Q: What surface does this nanobody cover on its target, a nucleotidyltransferase family protein from Enterococcus innesii?
Target sequence: MMYTLTEIKQIVLPIAKKYGVAEMYLFGSYARGEADEQSDLDFAVKEDASGYLIDHYFSFVEELETAFQKEIDLIFLDSVNESATRFANRFAPRFEKDKVKVA
Starting nanobody: QVQLVESGGGLVQPGGSLRLSCAASRSIEDFIRLGWYRQAPGKERESVASHFPNRMILYADSVKGRFTISRDNAKNTVYLQMNSLKPEDTAVYYCTTKDLDDPDKSWGQGTQVTVSS

Here is the predicted structure of the unmutated complex.
Amino acid sequence: MMYTLTEIKQIVLPIAKKYGVAEMYLFGSYARGEADEQSDLDFAVKEDASGYLIDHYFSFVEELETAFQKEIDLIFLDSVNESATRFANRFAPRFEKDKVKVA
Amino acid sequence: QVQLVESGGGLVQPGGSLRLSCAASRSIEDFIRLGWYRQAPGKERESVASHFPNRMILYADSVKGRFTISRDNAKNTVYLQMNSLKPEDTAVYYCTTKDLDDPDKSWGQGTQVTVSS
Repeated sequence: MMYTLTEIKQIVLPIAKKYGVAEMYLFGSYARGEADEQSDLDFAVKEDASGYLIDHYFSFVEELETAFQKEIDLIFLDSVNESATRFANRFAPRFEKDKVKVA
Repeated sequence: QVQLVESGGGLVQPGGSLRLSCAASRSIEDFIRLGWYRQAPGKERESVASHFPNRMILYADSVKGRFTISRDNAKNTVYLQMNSLKPEDTAVYYCTTKDLDDPDKSWGQGTQVTVSS
């Protein structure tokens, strides 16, 4: 199944609020408009001050996978921004170009 | 496309330990996430451990304190150390990676872990 950006935002928002997500971005093929029926949904998140998201990461991913009936790949913005310089130089420019805020 | 080969599975008594290895065909420094999933007979595949670029590591509640994911960048290998194994840990274990340039996860063929008395 493929989703529009509007549909993605509608599904994500209540789940993201439940798990203490401060910011959530779509990236990858969906963000680039290149997705097909088999494409994963790729998200990057920033947690709020509660720390709830870190403690419940796998539950959050599982709830998203259930809601979308698709594979979800979810990374943390801080893990990218604080990574080794080589990785950050490769990923950050592409992510900033592609990202779409969904929550 | 990266090739992933899991090994180290086997039959073990409850309370025992196993160390799984996942050899990648290229540098694992380029992946935005490394992980281990498992699938028991008749169940859906579930994520058990994820390793992120800044060395953040997260575990499913069912394996916290018992399983440890690690990596050796020089050998392009990801590991899963499994201690205090229980019968409910019986599953095929899959290594998975997410690449910057590939829209889909890469998966290995899996390695069987059986915990039985």

A: Numbering each chain sequentially, it covers a hydrophobic patch including target F27, Y57, F58, I75, F76, F87 and F91. Alongside lie the target's acidic D40, D42, E71 and D73 and basic R86, R90 and R94. All structures and binding effects here are computed, not measured.

Q: What does N54->T/K105->P do to the starting design?

A: Predicted binding is weaker, and the variant's pose is uncertain. In CDR2, binder N54 originally touches target S79 and E82. In CDR3, K105 forms a salt bridge with target E71 and hydrogen bonds with D40 and I72. Proline lacks both the charge and a backbone NH, a plausible cost, though either change could matter.

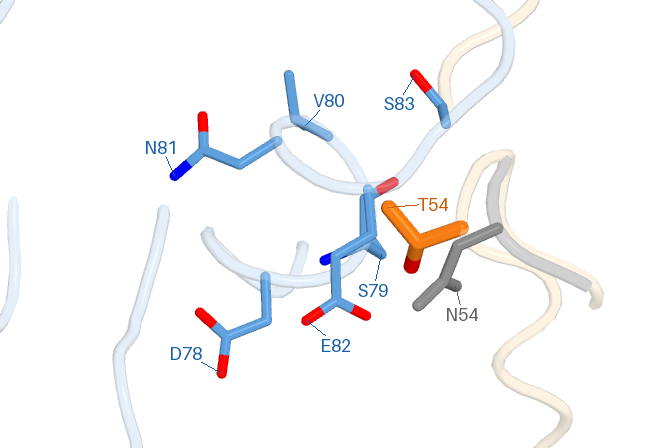
N54->T overlaid on the earlier pose near target S79 and E82, with the old side chain gray, the new one orange and target residues blue. Only one of the repeated predictions is pictured each time, with dashes for its possible hydrogen bonds; the text goes by what most predictions agree on, which may be fewer bonds.

Q: And P53->L/D104->R?

A: Computed binding goes up, making this the running best. In CDR2, leucine keeps proline's contact with target F87 and trades S79 for S83. In CDR3, arginine rests against target Q38 and removes a negative charge near D40, probably easing repulsion. Neighboring binder P103 gains a backbone hydrogen bond to target D40.

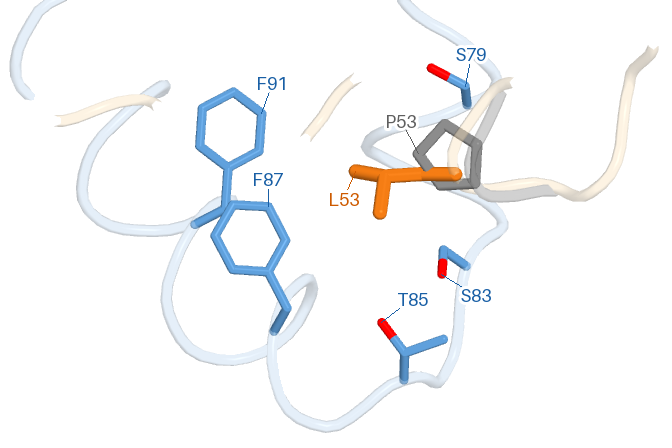
P53->L beside target S79, S83 and F87.

Q: How does E29->R/K105->L compare with that?

A: Predicted binding is much weaker, with no reliable pose. Binder E29, in CDR1, pairs with target R86, so arginine would bring like charges together. Leucine cannot make K105's salt bridge either. Both explanations are inferences from the old contacts.

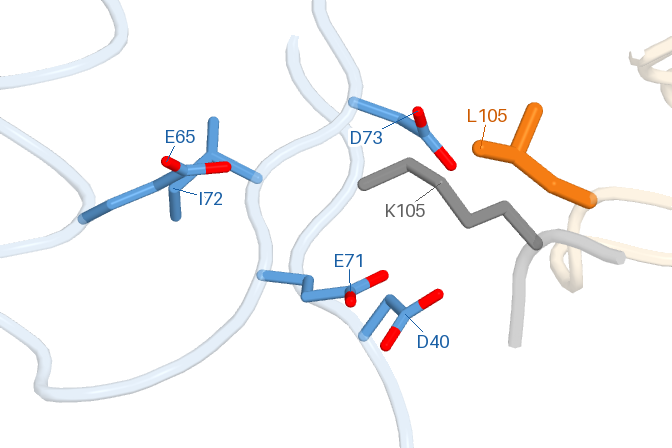
K105->L near target D40, E71 and D73.

Q: What about R33->T/M56->I?

A: The predicted effect is negative. In CDR1, threonine gives up arginine's salt bridge to target D73 and only grazes I75. In CDR2, isoleucine keeps methionine's contact with target F76 but loses I54. Binder K98 and K105 pick up salt bridges to target D73, although K105 loses its hydrogen bond to I72.

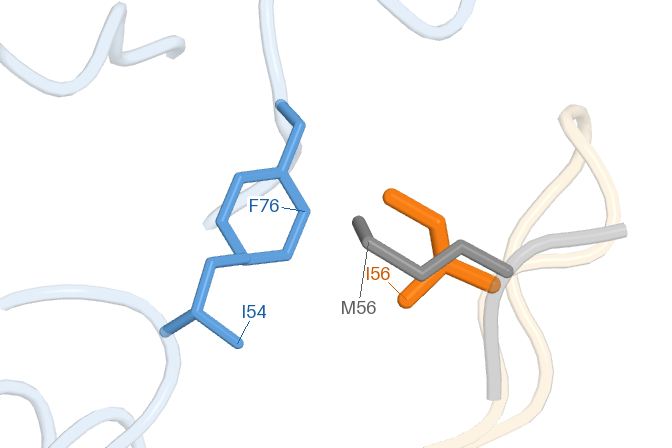
M56->I beside target I54 and F76.

Q: What happens with E29->D/L100->F?

A: Predicted binding is stronger, and both changes carry forward. The shorter aspartate still pairs with target R86. In CDR3, phenylalanine retains leucine's contacts with target F27, F91 and R94 and adds F95. A larger ring plausibly fills this aromatic pocket better, though its contribution is not isolated.

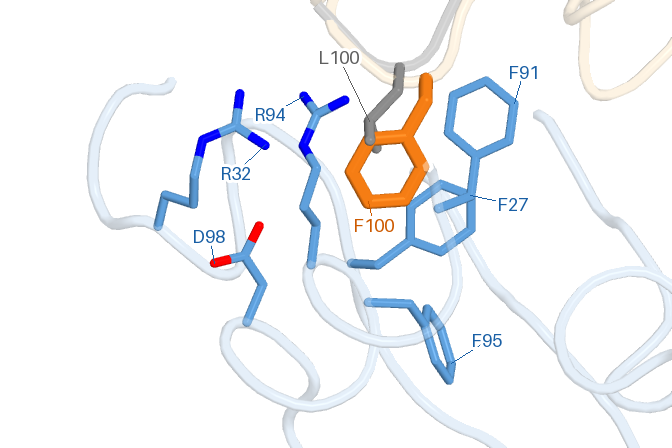
L100->F among target F27, F91, R94 and F95.

Q: How does R33->T/F52->L fare?

A: Computed binding goes up, giving a new running best. Threonine again surrenders the salt bridge to target D73, while leucine in CDR2 keeps target Y57 and F76 but releases I75. Elsewhere, framework R45 gains a salt bridge to target E65, and binder L53 reaches target V80. Smaller side chains may let the nanobody settle differently. R33->T now appears on both sides of the comparison, so context seems to matter.

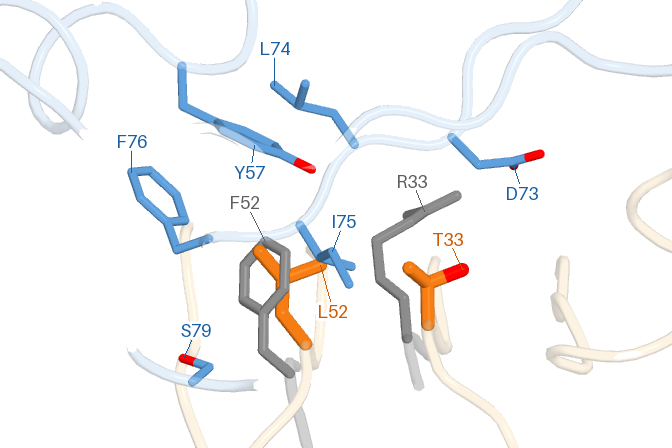
F52->L and R33->T near target Y57, D73, I75 and F76.

Q: What comes of S50->D/L53->F in CDR2?

A: Computed binding goes down sharply. Aspartate trades serine's contact with target F58 for a hydrogen bond to Y57. Phenylalanine gains target S79 and A88 but loses F91, and the binder's R45 salt bridge disappears. Placing a charge against aromatic rings may cost more than the hydrogen bond repays.

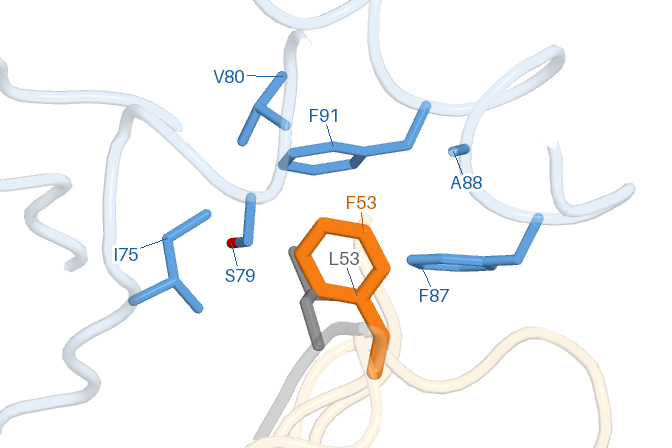
L53->F among target S79, V80, F87, A88 and F91.

Q: And S50->E/Y59->L in the same loop?

A: Predicted binding is weaker. Glutamate touches target F58 as serine does, and binder position 59 only brushes that ring with either side chain. Binder R45 again loses target E65. The added charge has no salt-bridge partner, which may explain the decline.

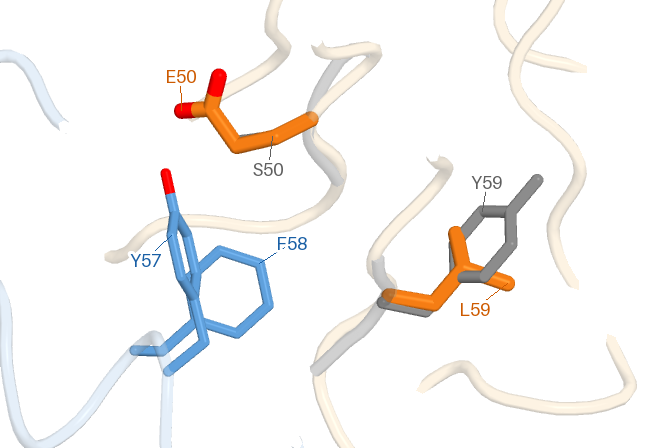
S50->E and Y59->L near target Y57 and F58.

Q: What does K98->H/R104->Y do in CDR3?

A: The predicted effect is strongly negative. Binder K98 forms salt bridges with target D40, D42 and D73, whereas the mostly neutral histidine offers hydrogen bonds to D42 and D73. Tyrosine adds contacts with target D36 and S39, but binder K105 and R45 also lose salt bridges. Removing positive charge from beside an acidic cluster is the likely problem.

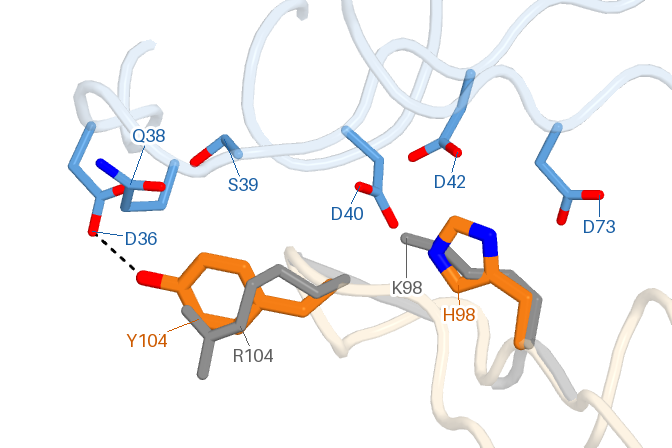
K98->H and R104->Y near target D36, Q38, D40, D42 and D73.

Q: How about N54->R/K105->L?

A: Predicted binding is far weaker, and the pose cannot be trusted. Binder N54 lies against target S79 and E82, where arginine might be too bulky. K105 by now pairs with both target E71 and D73, which leucine cannot do. The repeated trouble on replacing this lysine suggests it matters, although a second change always accompanies it.

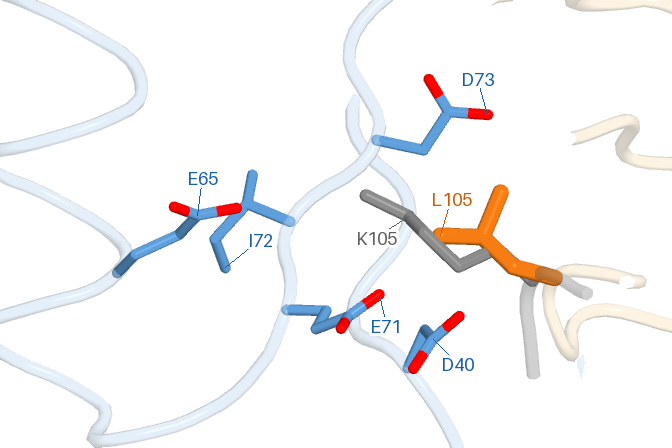
K105->L beside target E71, I72 and D73.

Q: What is the result of S50->V/L53->W?

A: Computed binding goes down. Valine adds target Y57 to serine's contact with F58. Tryptophan gains target I75 and A88 but loses V80, and binder R45 parts from target E65. The extra bulk may shift the nanobody enough to offset the added hydrophobic contact.

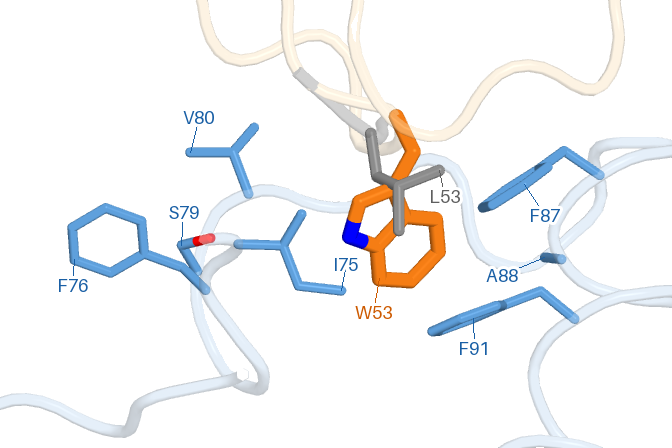
L53->W among target I75, F87, A88 and F91.

Q: And N54->G/M56->I?

A: The predicted effect is positive, so this becomes the running best. Glycine retains only faint contact with target S79 and E82, while isoleucine meets target F76 as methionine does. Neighboring binder L53 gains a backbone hydrogen bond to target S79, perhaps because glycine lets the loop bend closer. M56->I no longer costs a contact with target I54, which methionine has already lost in the running best.

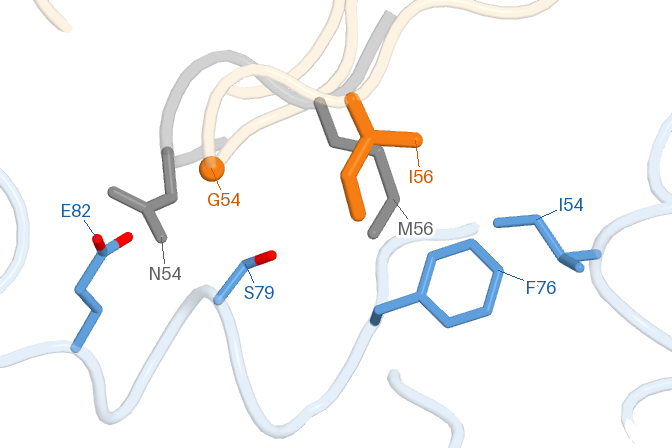
M56->I and N54->G near target I54, F76, S79 and E82.

Q: What does L58->R/D101->S do?

A: Predicted binding is much weaker. In CDR2, arginine keeps leucine's contacts with target I54, Y57 and F58 and adds a hydrogen bond to the I54 backbone, but puts a charge on a hydrophobic surface. In CDR3, serine forfeits aspartate's salt bridge to target R94. Either could account for the drop.

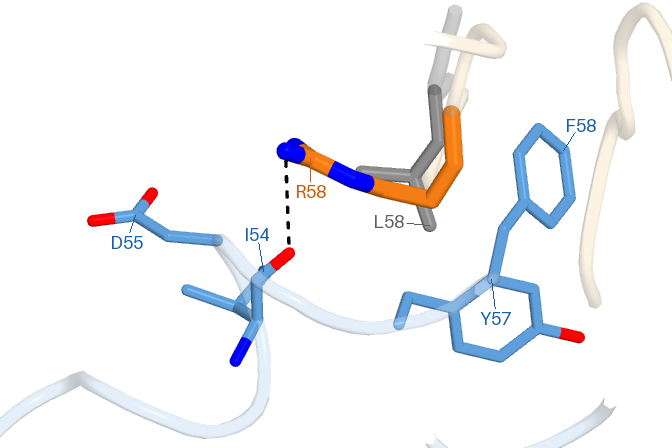
L58->R against target I54, Y57 and F58.

Q: What about L58->V/F100->Y?

A: Computed binding is essentially unchanged, so the running best stays. The shorter valine loses target I54. Tyrosine preserves phenylalanine's contacts, adds target F87 and hydrogen bonds to the F95 backbone. Both changes may be tolerated, or they may cancel.

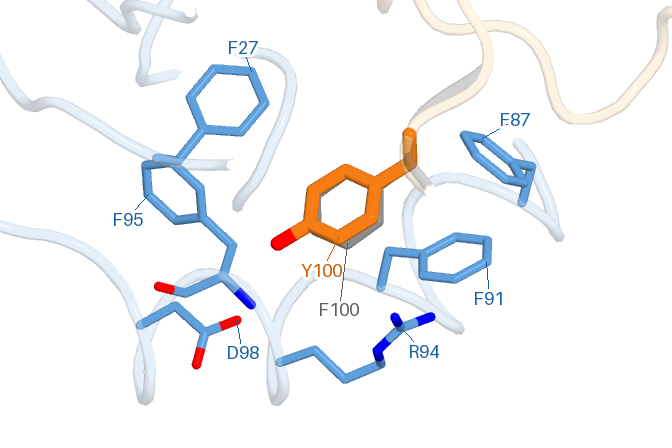
F100->Y among target F27, F87, F91, R94 and F95.

Q: How does G54->Q/K98->H turn out?

A: There is a large negative predicted effect. Glutamine reaches target F87, but binder L53 loses its backbone hydrogen bond to target S79. Histidine still touches target D42 and D73, without lysine's salt bridges. Both variants containing K98->H fall steeply, which points toward a need for charge there.

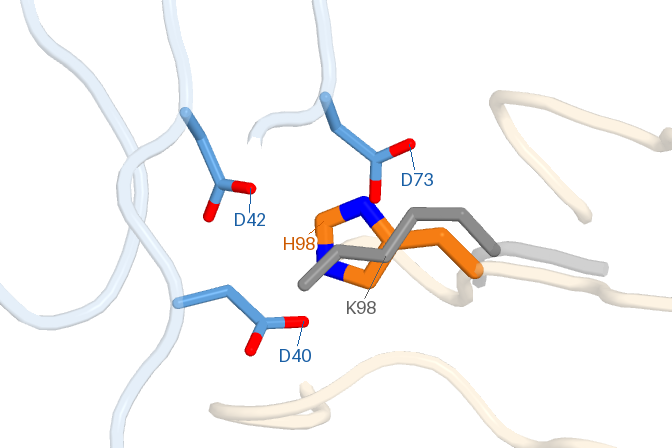
K98->H beside target D40, D42 and D73.

Q: And T33->A/L58->M?

A: Predicted binding stays about level, and neither change is kept. Alanine drops threonine's faint contacts with target L74 and I75, suggesting they contribute little. Methionine covers the same hydrophobic patch as leucine and extends to target F76, while binder L53 loses target I75.

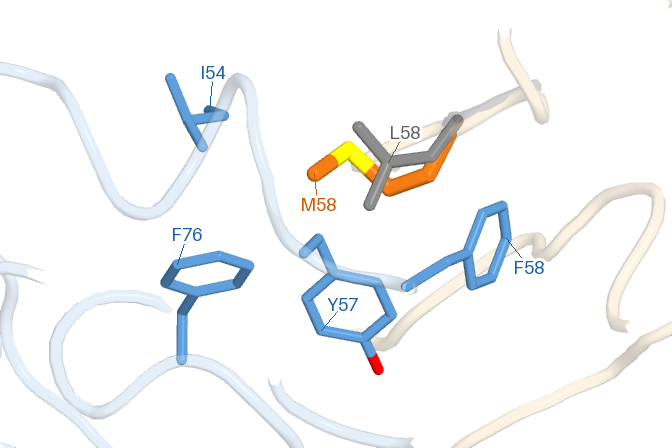
L58->M against target I54, Y57, F58 and F76.

Q: What follows from S50->R/I56->V?

A: Computed binding goes down. Arginine touches target Y57 as well as F58 but finds no salt bridge, and valine keeps isoleucine's contact with target F76. Binder K105 loses its hydrogen bond to target I72. Acidic, basic and hydrophobic replacements for binder S50 all accompany declines, so size may matter more than charge.

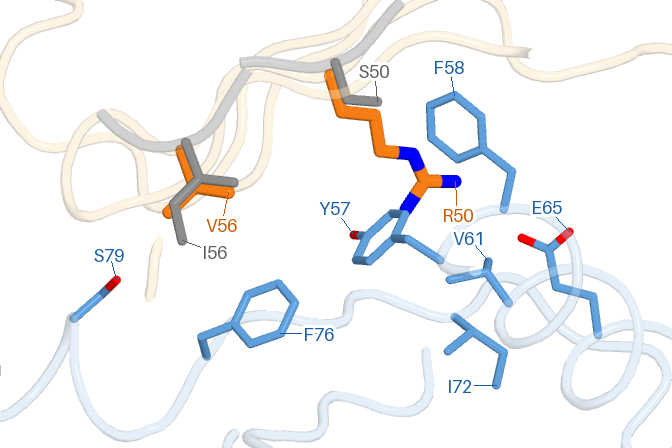
S50->R and I56->V near target Y57, F58 and F76.

Q: Which design is best overall?

A: It carries E29->D/R33->T/F52->L/P53->L/N54->G/M56->I/L100->F/D104->R. Its predicted binding is much stronger than the starting design's, and its modelled interface is confident.
Final nanobody: QVQLVESGGGLVQPGGSLRLSCAASRSIDDFITLGWYRQAPGKERESVASHLLGRIILYADSVKGRFTISRDNAKNTVYLQMNSLKPEDTAVYYCTTKDFDDPRKSWGQGTQVTVSS

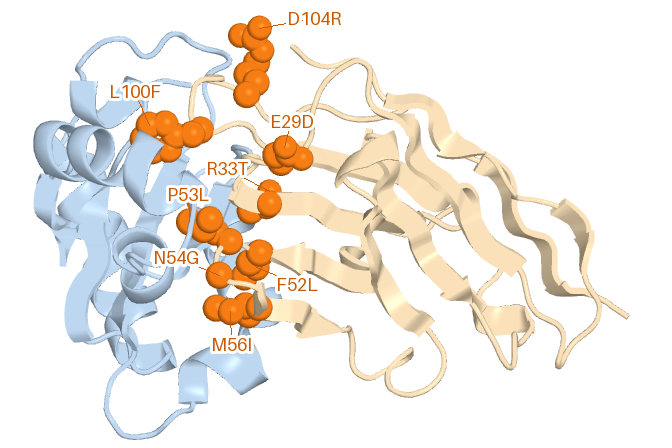
The final complex, with the target pale blue, the binder pale orange and the changed side chains as orange spheres.

Q: What does this target want from a binder?

A: The predictions favor hydrophobic side chains in the middle and complementary charges around them. Binder I32, L52, L53, I56 and L58 cover the patch around target Y57, F58, I75, F76 and F87, while an aromatic ring at 100 sits among target F27, F91 and F95. Binder K98 and K105 face the target's acidic cluster, R45 pairs with target E65 and E71, and D30 and D101 meet target R90 and R94. Small residues are favored at binder 50 and 54, and arginine over aspartate at 104.

The predictions argue against replacing either lysine, enlarging position 50, putting a bulky ring at 53 or placing charge at 58. Because the changes come in pairs, each of these preferences remains an inference.